Side-chain requirements of a minibinder for a DUF1820 domain-containing protein

A helix that lies against a β-strand faces an awkward chemical problem. Its own backbone is occupied with internal hydrogen bonds, so any exposed strand amides and carbonyls that it covers must be satisfied by side chains, while neighbouring nonpolar groups need shielding from water. The site on this DUF1820 domain-containing protein combined such strands with a short helix, a loop tryptophan and charged residues. A 64-residue helical minibinder was modelled against it.

Target sequence: MFKHLYKVTFLNHGKVYELYCQHVGSSHLWGFTEIGTLVFDVHDGLVIDPTEERLREEFGATKTLHLPMQSIVRIEEVEKKGPSAIRDATTGEKVVTPFPMPGKPR

Starting binder: SSRKDRRLERIYRDFLREFLRLMRELARAQAAGASPREMSALKRRGDEMNRDYIRKLLEASRAD

Folding the sequences together gives this model.
Amino acid sequence: MFKHLYKVTFLNHGKVYELYCQHVGSSHLWGFTEIGTLVFDVHDGLVIDPTEERLREEFGATKTLHLPMQSIVRIEEVEKKGPSAIRDATTGEKVVTPFPMPGKPR
Amino acid sequence: SSRKDRRLERIYRDFLREFLRLMRELARAQAAGASPREMSALKRRGDEMNRDYIRKLLEASRAD
């Protein structure tokens, strides 16, 4: 059980990210919002979610993420973690496919 | 819901308008040789905007 759990939606390099964290606040870096104590894993037990795996690789070692405040479009306080997401900002389509990508960034 | 989505869009649009206005004020003040005190006052307005924006997003998420 989390004391406070937030779902934060933000824009980053043409994509929309949905991450879960236990802390949201004004950053000491002017113009930034910080989110911290990032939470990964969907507890379903049957399927490894490729999006969760990618986000854990990218942010798993991150203590605090500082985001330009204008990049944040939604903050929700929630009771329990749901799926994390990465979507194309234009189409809304999931960026992570059902199959592993070859690892060539665009 | 679509009502919640429209509220969030309005909050973002209003915030972005205010923030861009503040960025222009900061740029003009810097170009005019504003003192460190004057620059700090403008930056404190930005900090207030940040806190207000976080609050409004959280409030809009709870509204039903």
């Amino acid at each position: 059980m989390f004391k406070h759990l937030y779902k934060v939606t933000f824009l980053n390099h043409g994509k929309v990210y949905e991450l879960y964290c236990q802390h949201v606040g004004s950053s000491h870096l002017w113009g930034f919002t910080e989110i911290g104590t990032l939470v990964f894993d969907v507890h379903d037990g049957l399927v490894i979610d490729p999006t969760e795996e990618r986000l854990r690789e990218e942010f798993g070692a991150t203590k605090t993420l500082h985001l330009p405040m204008q990049s944040i479009v939604r903050i929700e306080e929630v009771e329990k973690k749901g799926p994390s997401a990465i979507r194309d900002a234009t189409t809304g389509e999931k960026v992570v496919t059902p199959f592993p990508m070859p690892g060539k960034p665009r | 819901s679509s009502r919640k989505d429209r509220r969030l869009e309005r909050i973002y649009r209003d915030f972005l308008r205010e923030f861009l206005r503040l960025m222009r004020e900061l740029a003009r003040a810097q170009a005019a040789g504003a003192s460190p005190r004057e620059m700090s006052a403008l930056k404190r307005r930005g900090d207030e905007m940040n806190r207000d924006y976080i609050r409004k997003l959280l409030e809009a998420s709870r509204a039903d």

All structures were computed, and the effect of each change was inferred from a prediction of the interface rather than measured. Each mutant was made from, and compared with, the best design so far, called the baseline. Changes always refer to the binder.

(1) The first mutant combined Y12K, R51K and L57K. Y12 had hydrogen-bonded to the backbone of target Q70 and touched V73, R51 had grazed target S26, and L57 had rested against target V73 and I75. Given these changes, the model expected greatly diminished binding. It found no reliable pose, perhaps because charged lysines suited the nonpolar strand side chains poorly.

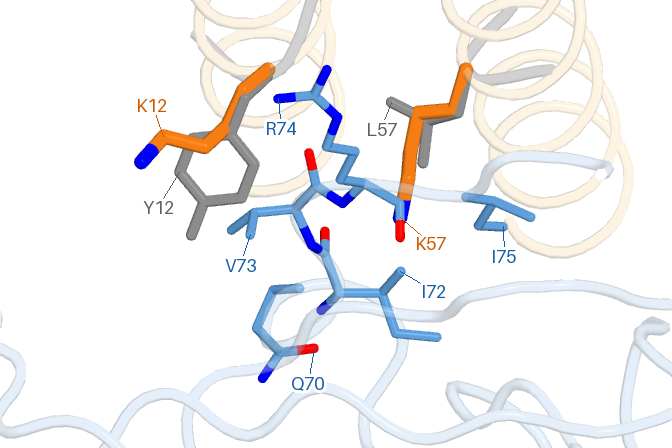
Y12K and L57K overlaid on the baseline pose near target Q70, V73 and I75, with old side chains gray, new ones orange and target residues blue. Dashes in these pictures mark polar contacts in a single prediction; the text counts only contacts that most of the models share.

(2) L26W and L57F enlarged two leucines, the first lying against target W30 and the second against target V73 and I75. With both installed, the binder was predicted to be far inferior. It could not be placed with confidence. Both sites stayed hydrophobic, so crowding by one or both rings was a plausible cause.

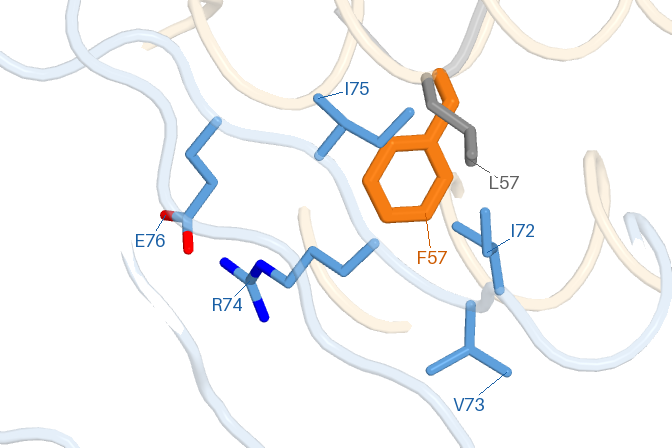
L57F overlaid on the baseline pose beside target V73, R74 and I75.

(3) L8V shortened a residue touching target R74, and K43F replaced a lysine that lay against target W30 and hydrogen-bonded to it through the backbone. The predicted effect was an improvement, and this mutant became the baseline. V8 and F43 kept their predecessors' contacts. Elsewhere, binder F19 reached target Q70 and binder Y53 settled against I72, while binder K4 no longer sat near the like charge of R74. Binder Y12 lost its hydrogen bond and L57 its contact with target V73. Aromatic packing against the tryptophan may have helped, but neither change was tested alone.

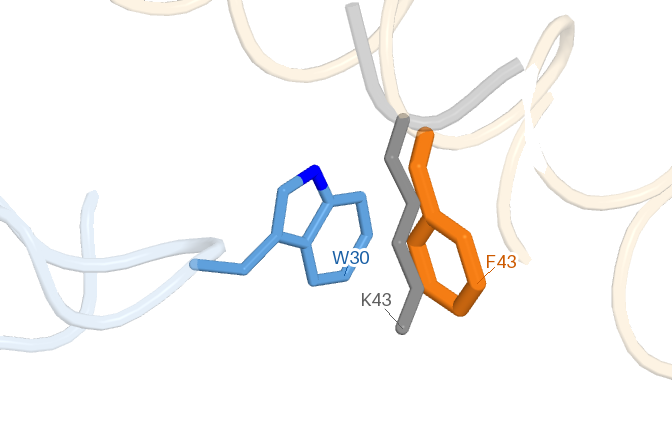
K43F beside target W30.

(4) L22I altered a contact with target W30, and I54Q replaced an isoleucine seated against target G25 and I75. With these in place, predicted binding fell sharply. No dependable complex emerged. A polar amide on that nonpolar patch seemed the likelier cause, although the β-branched I22 could also have disturbed its helix.

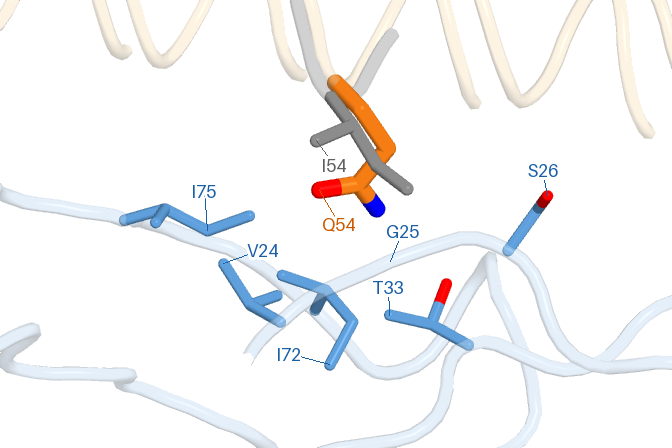
I54Q overlaid on the baseline pose near target V24, G25 and I75.

(5) F19H, D47N and Y53V were made together. F19 had covered target M69 and Q70, D47 had skimmed target W30, and Y53 had both touched target I72 and hydrogen-bonded to its backbone. Versus the baseline, the mutant was predicted to bind far worse. Its position was unresolved. Valine could not supply the tyrosine's hydrogen bond, and histidine was probably a poorer partner for methionine.

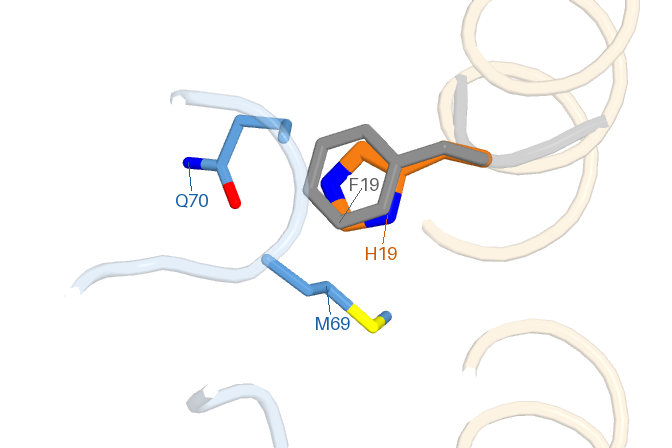
F19H overlaid on the baseline pose beside target M69 and Q70.

(6) This mutant carried V8F, E38K and L57N. V8 had touched target R74, L57 had lain against target R74 and I75, and E38 had made no lasting contact. After these changes, the binder was predicted to bind more tightly, and it became the baseline. F8 spanned target R74 and E76, while N57 hydrogen-bonded to the backbone of target I75 and still touched that residue. K38 remained out of contact. Binder Y12 regained its bond to target Q70 and reached I72, and binder Y53 added a bond to the V73 backbone, although binder L58 left I75. A broader ring over the arginine and an amide paired with the strand backbone were both credible sources of the gain.

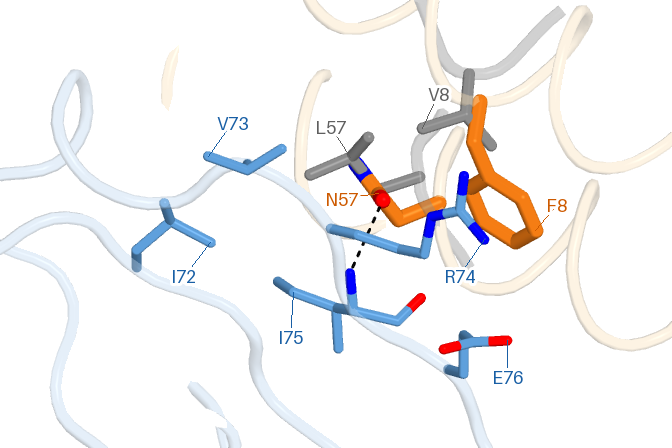
L57N and V8F along target R74, I75 and E76.

(7) F8Q, N50D and L58M followed. F8 had covered target R74 and E76, and L58 had met target Y6. N50 had touched target M69 and hydrogen-bonded to T33 and the F32 backbone. Given these changes, the model expected much weaker binding. It settled on no convincing arrangement. Aspartate lacks asparagine's donor group and may have buried a charge, while the loss of the ring at position 8 offered another explanation.

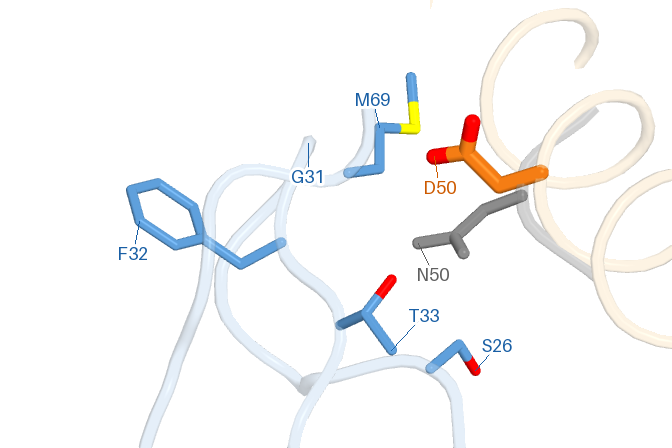
N50D overlaid on the baseline pose near target F32, T33 and M69.

(8) F19M and L58I exchanged hydrophobic residues facing target M69 and Q70, and target Y6, respectively. With both installed, the binder was predicted to be roughly equivalent, and the baseline stood. Each new residue kept the same partners, although binder F15 lost touch with target Q70. These positions apparently accepted other sizeable nonpolar side chains.

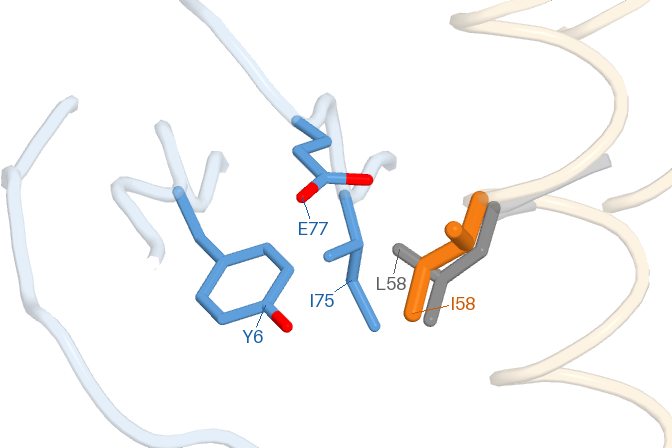
L58I near target Y6, I75 and E77.

(9) D5K reversed the charge of a residue salt-bridged to target R74, and F8S removed the ring over target R74 and E76. The predicted effect on binding was a large reduction. No trustworthy pose remained. The arginine had probably lost its nonpolar cover and gained a repulsive neighbour at once.

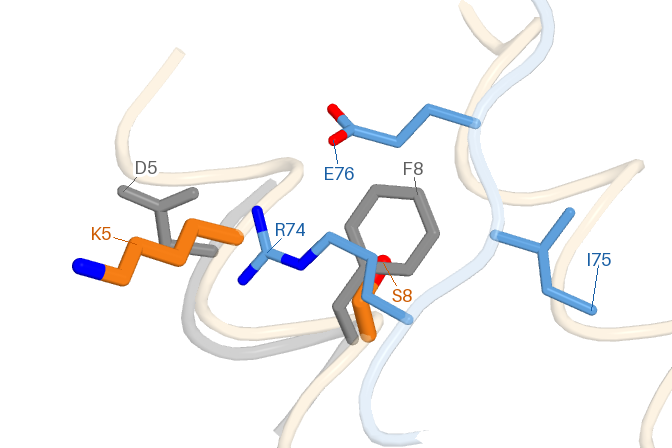
F8S and D5K overlaid on the baseline pose near target R74 and E76.

(10) D5Y, F19T and F43V altered the salt bridge to target R74, the cover over target M69 and Q70, and the contact with target W30. With these in place, predicted binding fell. Y5 lay against R74 and hydrogen-bonded to target E76, V43 kept the W30 contacts, and binder D47 gained a bond to W30. However, T19 scarcely reached M69, and binder F15 lost Q70. The new bonds apparently did not repay the lost salt bridge and thinner packing on the target helix.

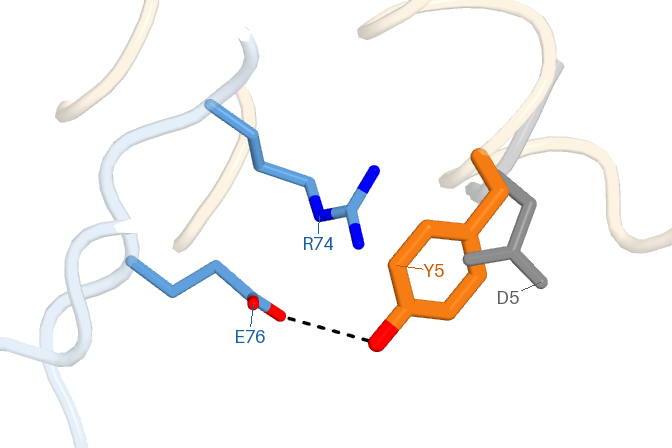
D5Y beside target R74 and E76.

(11) F15I, R51W and S61A were combined. F15 had touched target M69 and Q70, R51 had brushed target S26, and S61 had met target E76 and hydrogen-bonded to the E77 backbone. Versus the baseline, the mutant was predicted to bind worse. I15 retained only M69, A61 retained only E76, and binder Y53 lost its bond to target V73. W51 lay against target G25 and S26, and binder F19 and N50 gained contacts nearby. The lost backbone bonds and smaller residue at position 15 may have outweighed these additions.

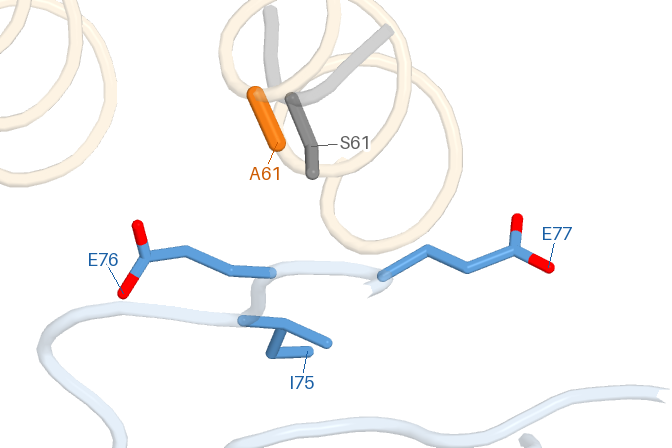
S61A beside target E76 and E77.

(12) Y12R replaced the tyrosine that bonded to the target Q70 backbone and touched I72 and V73. F43K and D47E altered residues in full and marginal contact, respectively, with target W30. After these changes, the binder was expected to bind much as before, and none was retained. R12 touched only V73, while K43 and E47 both lay against W30. The added contact from E47 may have offset losses, but neither Y12 nor F43 appeared indispensable.

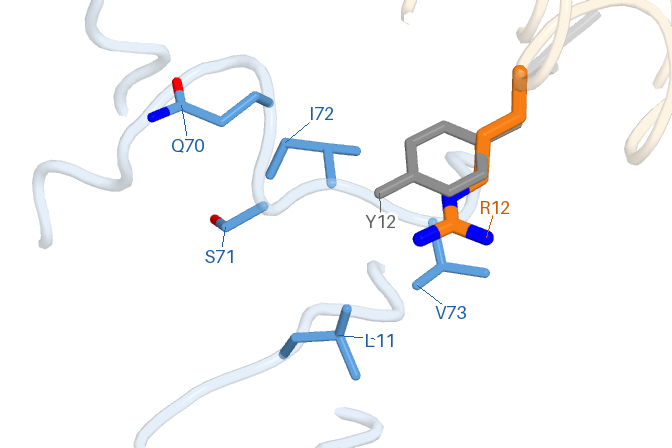
Y12R near target Q70, I72 and V73.

(13) F8H, R51M and R62S changed the ring over target R74 and E76, a glancing contact with target S26, and a salt bridge to target E77. Given these changes, the model expected severely diminished binding. The binder had no well-defined placement. The more polar ring, the missing salt bridge or both could have been responsible.

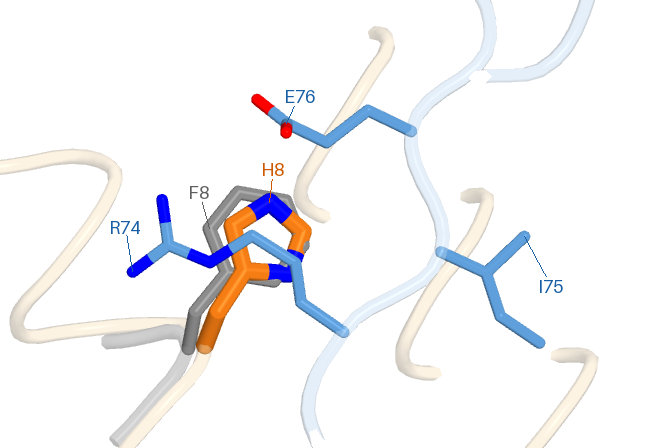
F8H overlaid on the baseline pose near target R74 and E76.

(14) N57L, L58A and R62A replaced the residues that bonded to the target I75 backbone, touched target Y6 and paired with target E77. With these installed, the binder was predicted to be far inferior. No reliable complex formed. Earlier designs had docked with L57, so the truncations at 58 and 62 probably contributed to releasing this end of the second helix.

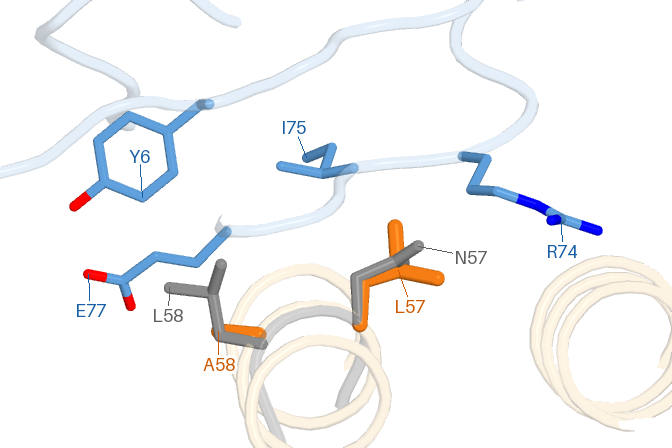
N57L and L58A overlaid on the baseline pose near target Y6, I75 and E77.

(15) M23Q and F43Y added polar groups to two residues lying against target W30. The predicted effect was about neutral, leaving the baseline in place. Q23 made no persistent contact, Y43 preserved the packing and backbone bond, and binder F19 reached W30. Neighbouring residues seemed able to make up for the methionine.

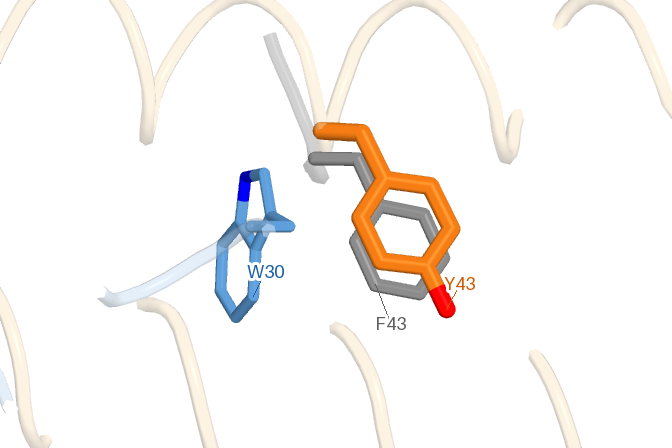
F43Y beside target W30.

(16) F43V shrank a partner of target W30, and R51Q altered a residue at the fringe of target S26. With these in place, predicted binding stayed about level, and neither was kept. Both residues reproduced the old contacts. A backbone hydrogen bond needs no particular side chain, which may explain the tolerance at position 43. This also pointed to D5Y or F19T as the source of the decline in mutant 10.

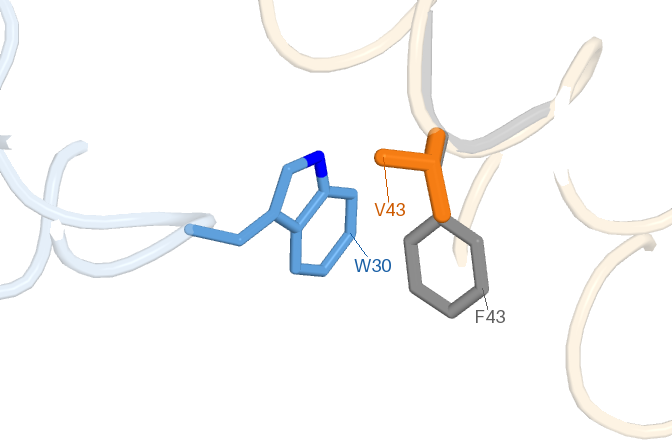
F43V beside target W30.

(17) F43V was combined with D47M and N57Y. F43 had rested against target W30, D47 had grazed it, and N57 had bonded to the target I75 backbone. Versus the baseline, the mutant was predicted to bind far worse. The model could not place it confidently. Since V43 had been tolerated, suspicion fell on the other changes, especially the bulky ring at position 57, which recalled L57F in mutant 2.

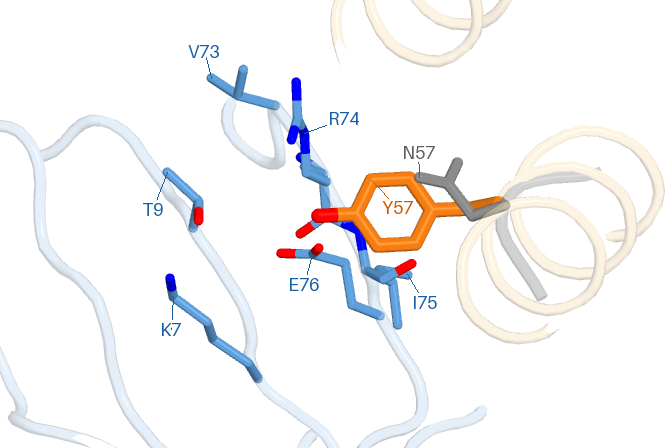
N57Y overlaid on the baseline pose near target R74, I75 and E76.

The best design was mutant 6, which differed from the start by L8F, E38K, K43F and L57N. It had a confidently modelled interface and was predicted to bind far better than the starting design.

Final binder: SSRKDRRFERIYRDFLREFLRLMRELARAQAAGASPRKMSALFRRGDEMNRDYIRKNLEASRAD

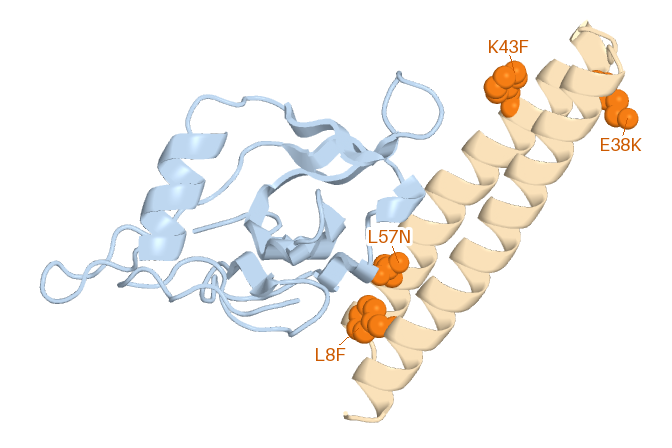
The final complex, with the target pale blue, the binder pale orange and the side chains that differ from the start as orange spheres.

Because changes were always made in groups, the needs of individual positions remained inferences. The predictions favored side chains that hydrogen-bonded to the target backbone: binder N50 to F32, Y53 to I72 and V73, N57 to I75, and S61 to E77. They also favored complementary charges, with binder D5 opposite target R74 and binder R62 opposite target E77. Nonpolar cover came from binder F8 over target R74 and E76, F15 and a large hydrophobic residue at 19 over target M69 and Q70, I54 against target G25 and I75, and leucine or isoleucine at 58 against target Y6. Binder L22 and L26 flanked target W30, while binder positions 12, 23, 43 and 51 were more forgiving. The predictions argued against designs with polar residues at binder positions 8, 19 or 54, a charge at 50, aromatic bulk or lysine at 57, or either salt bridge removed.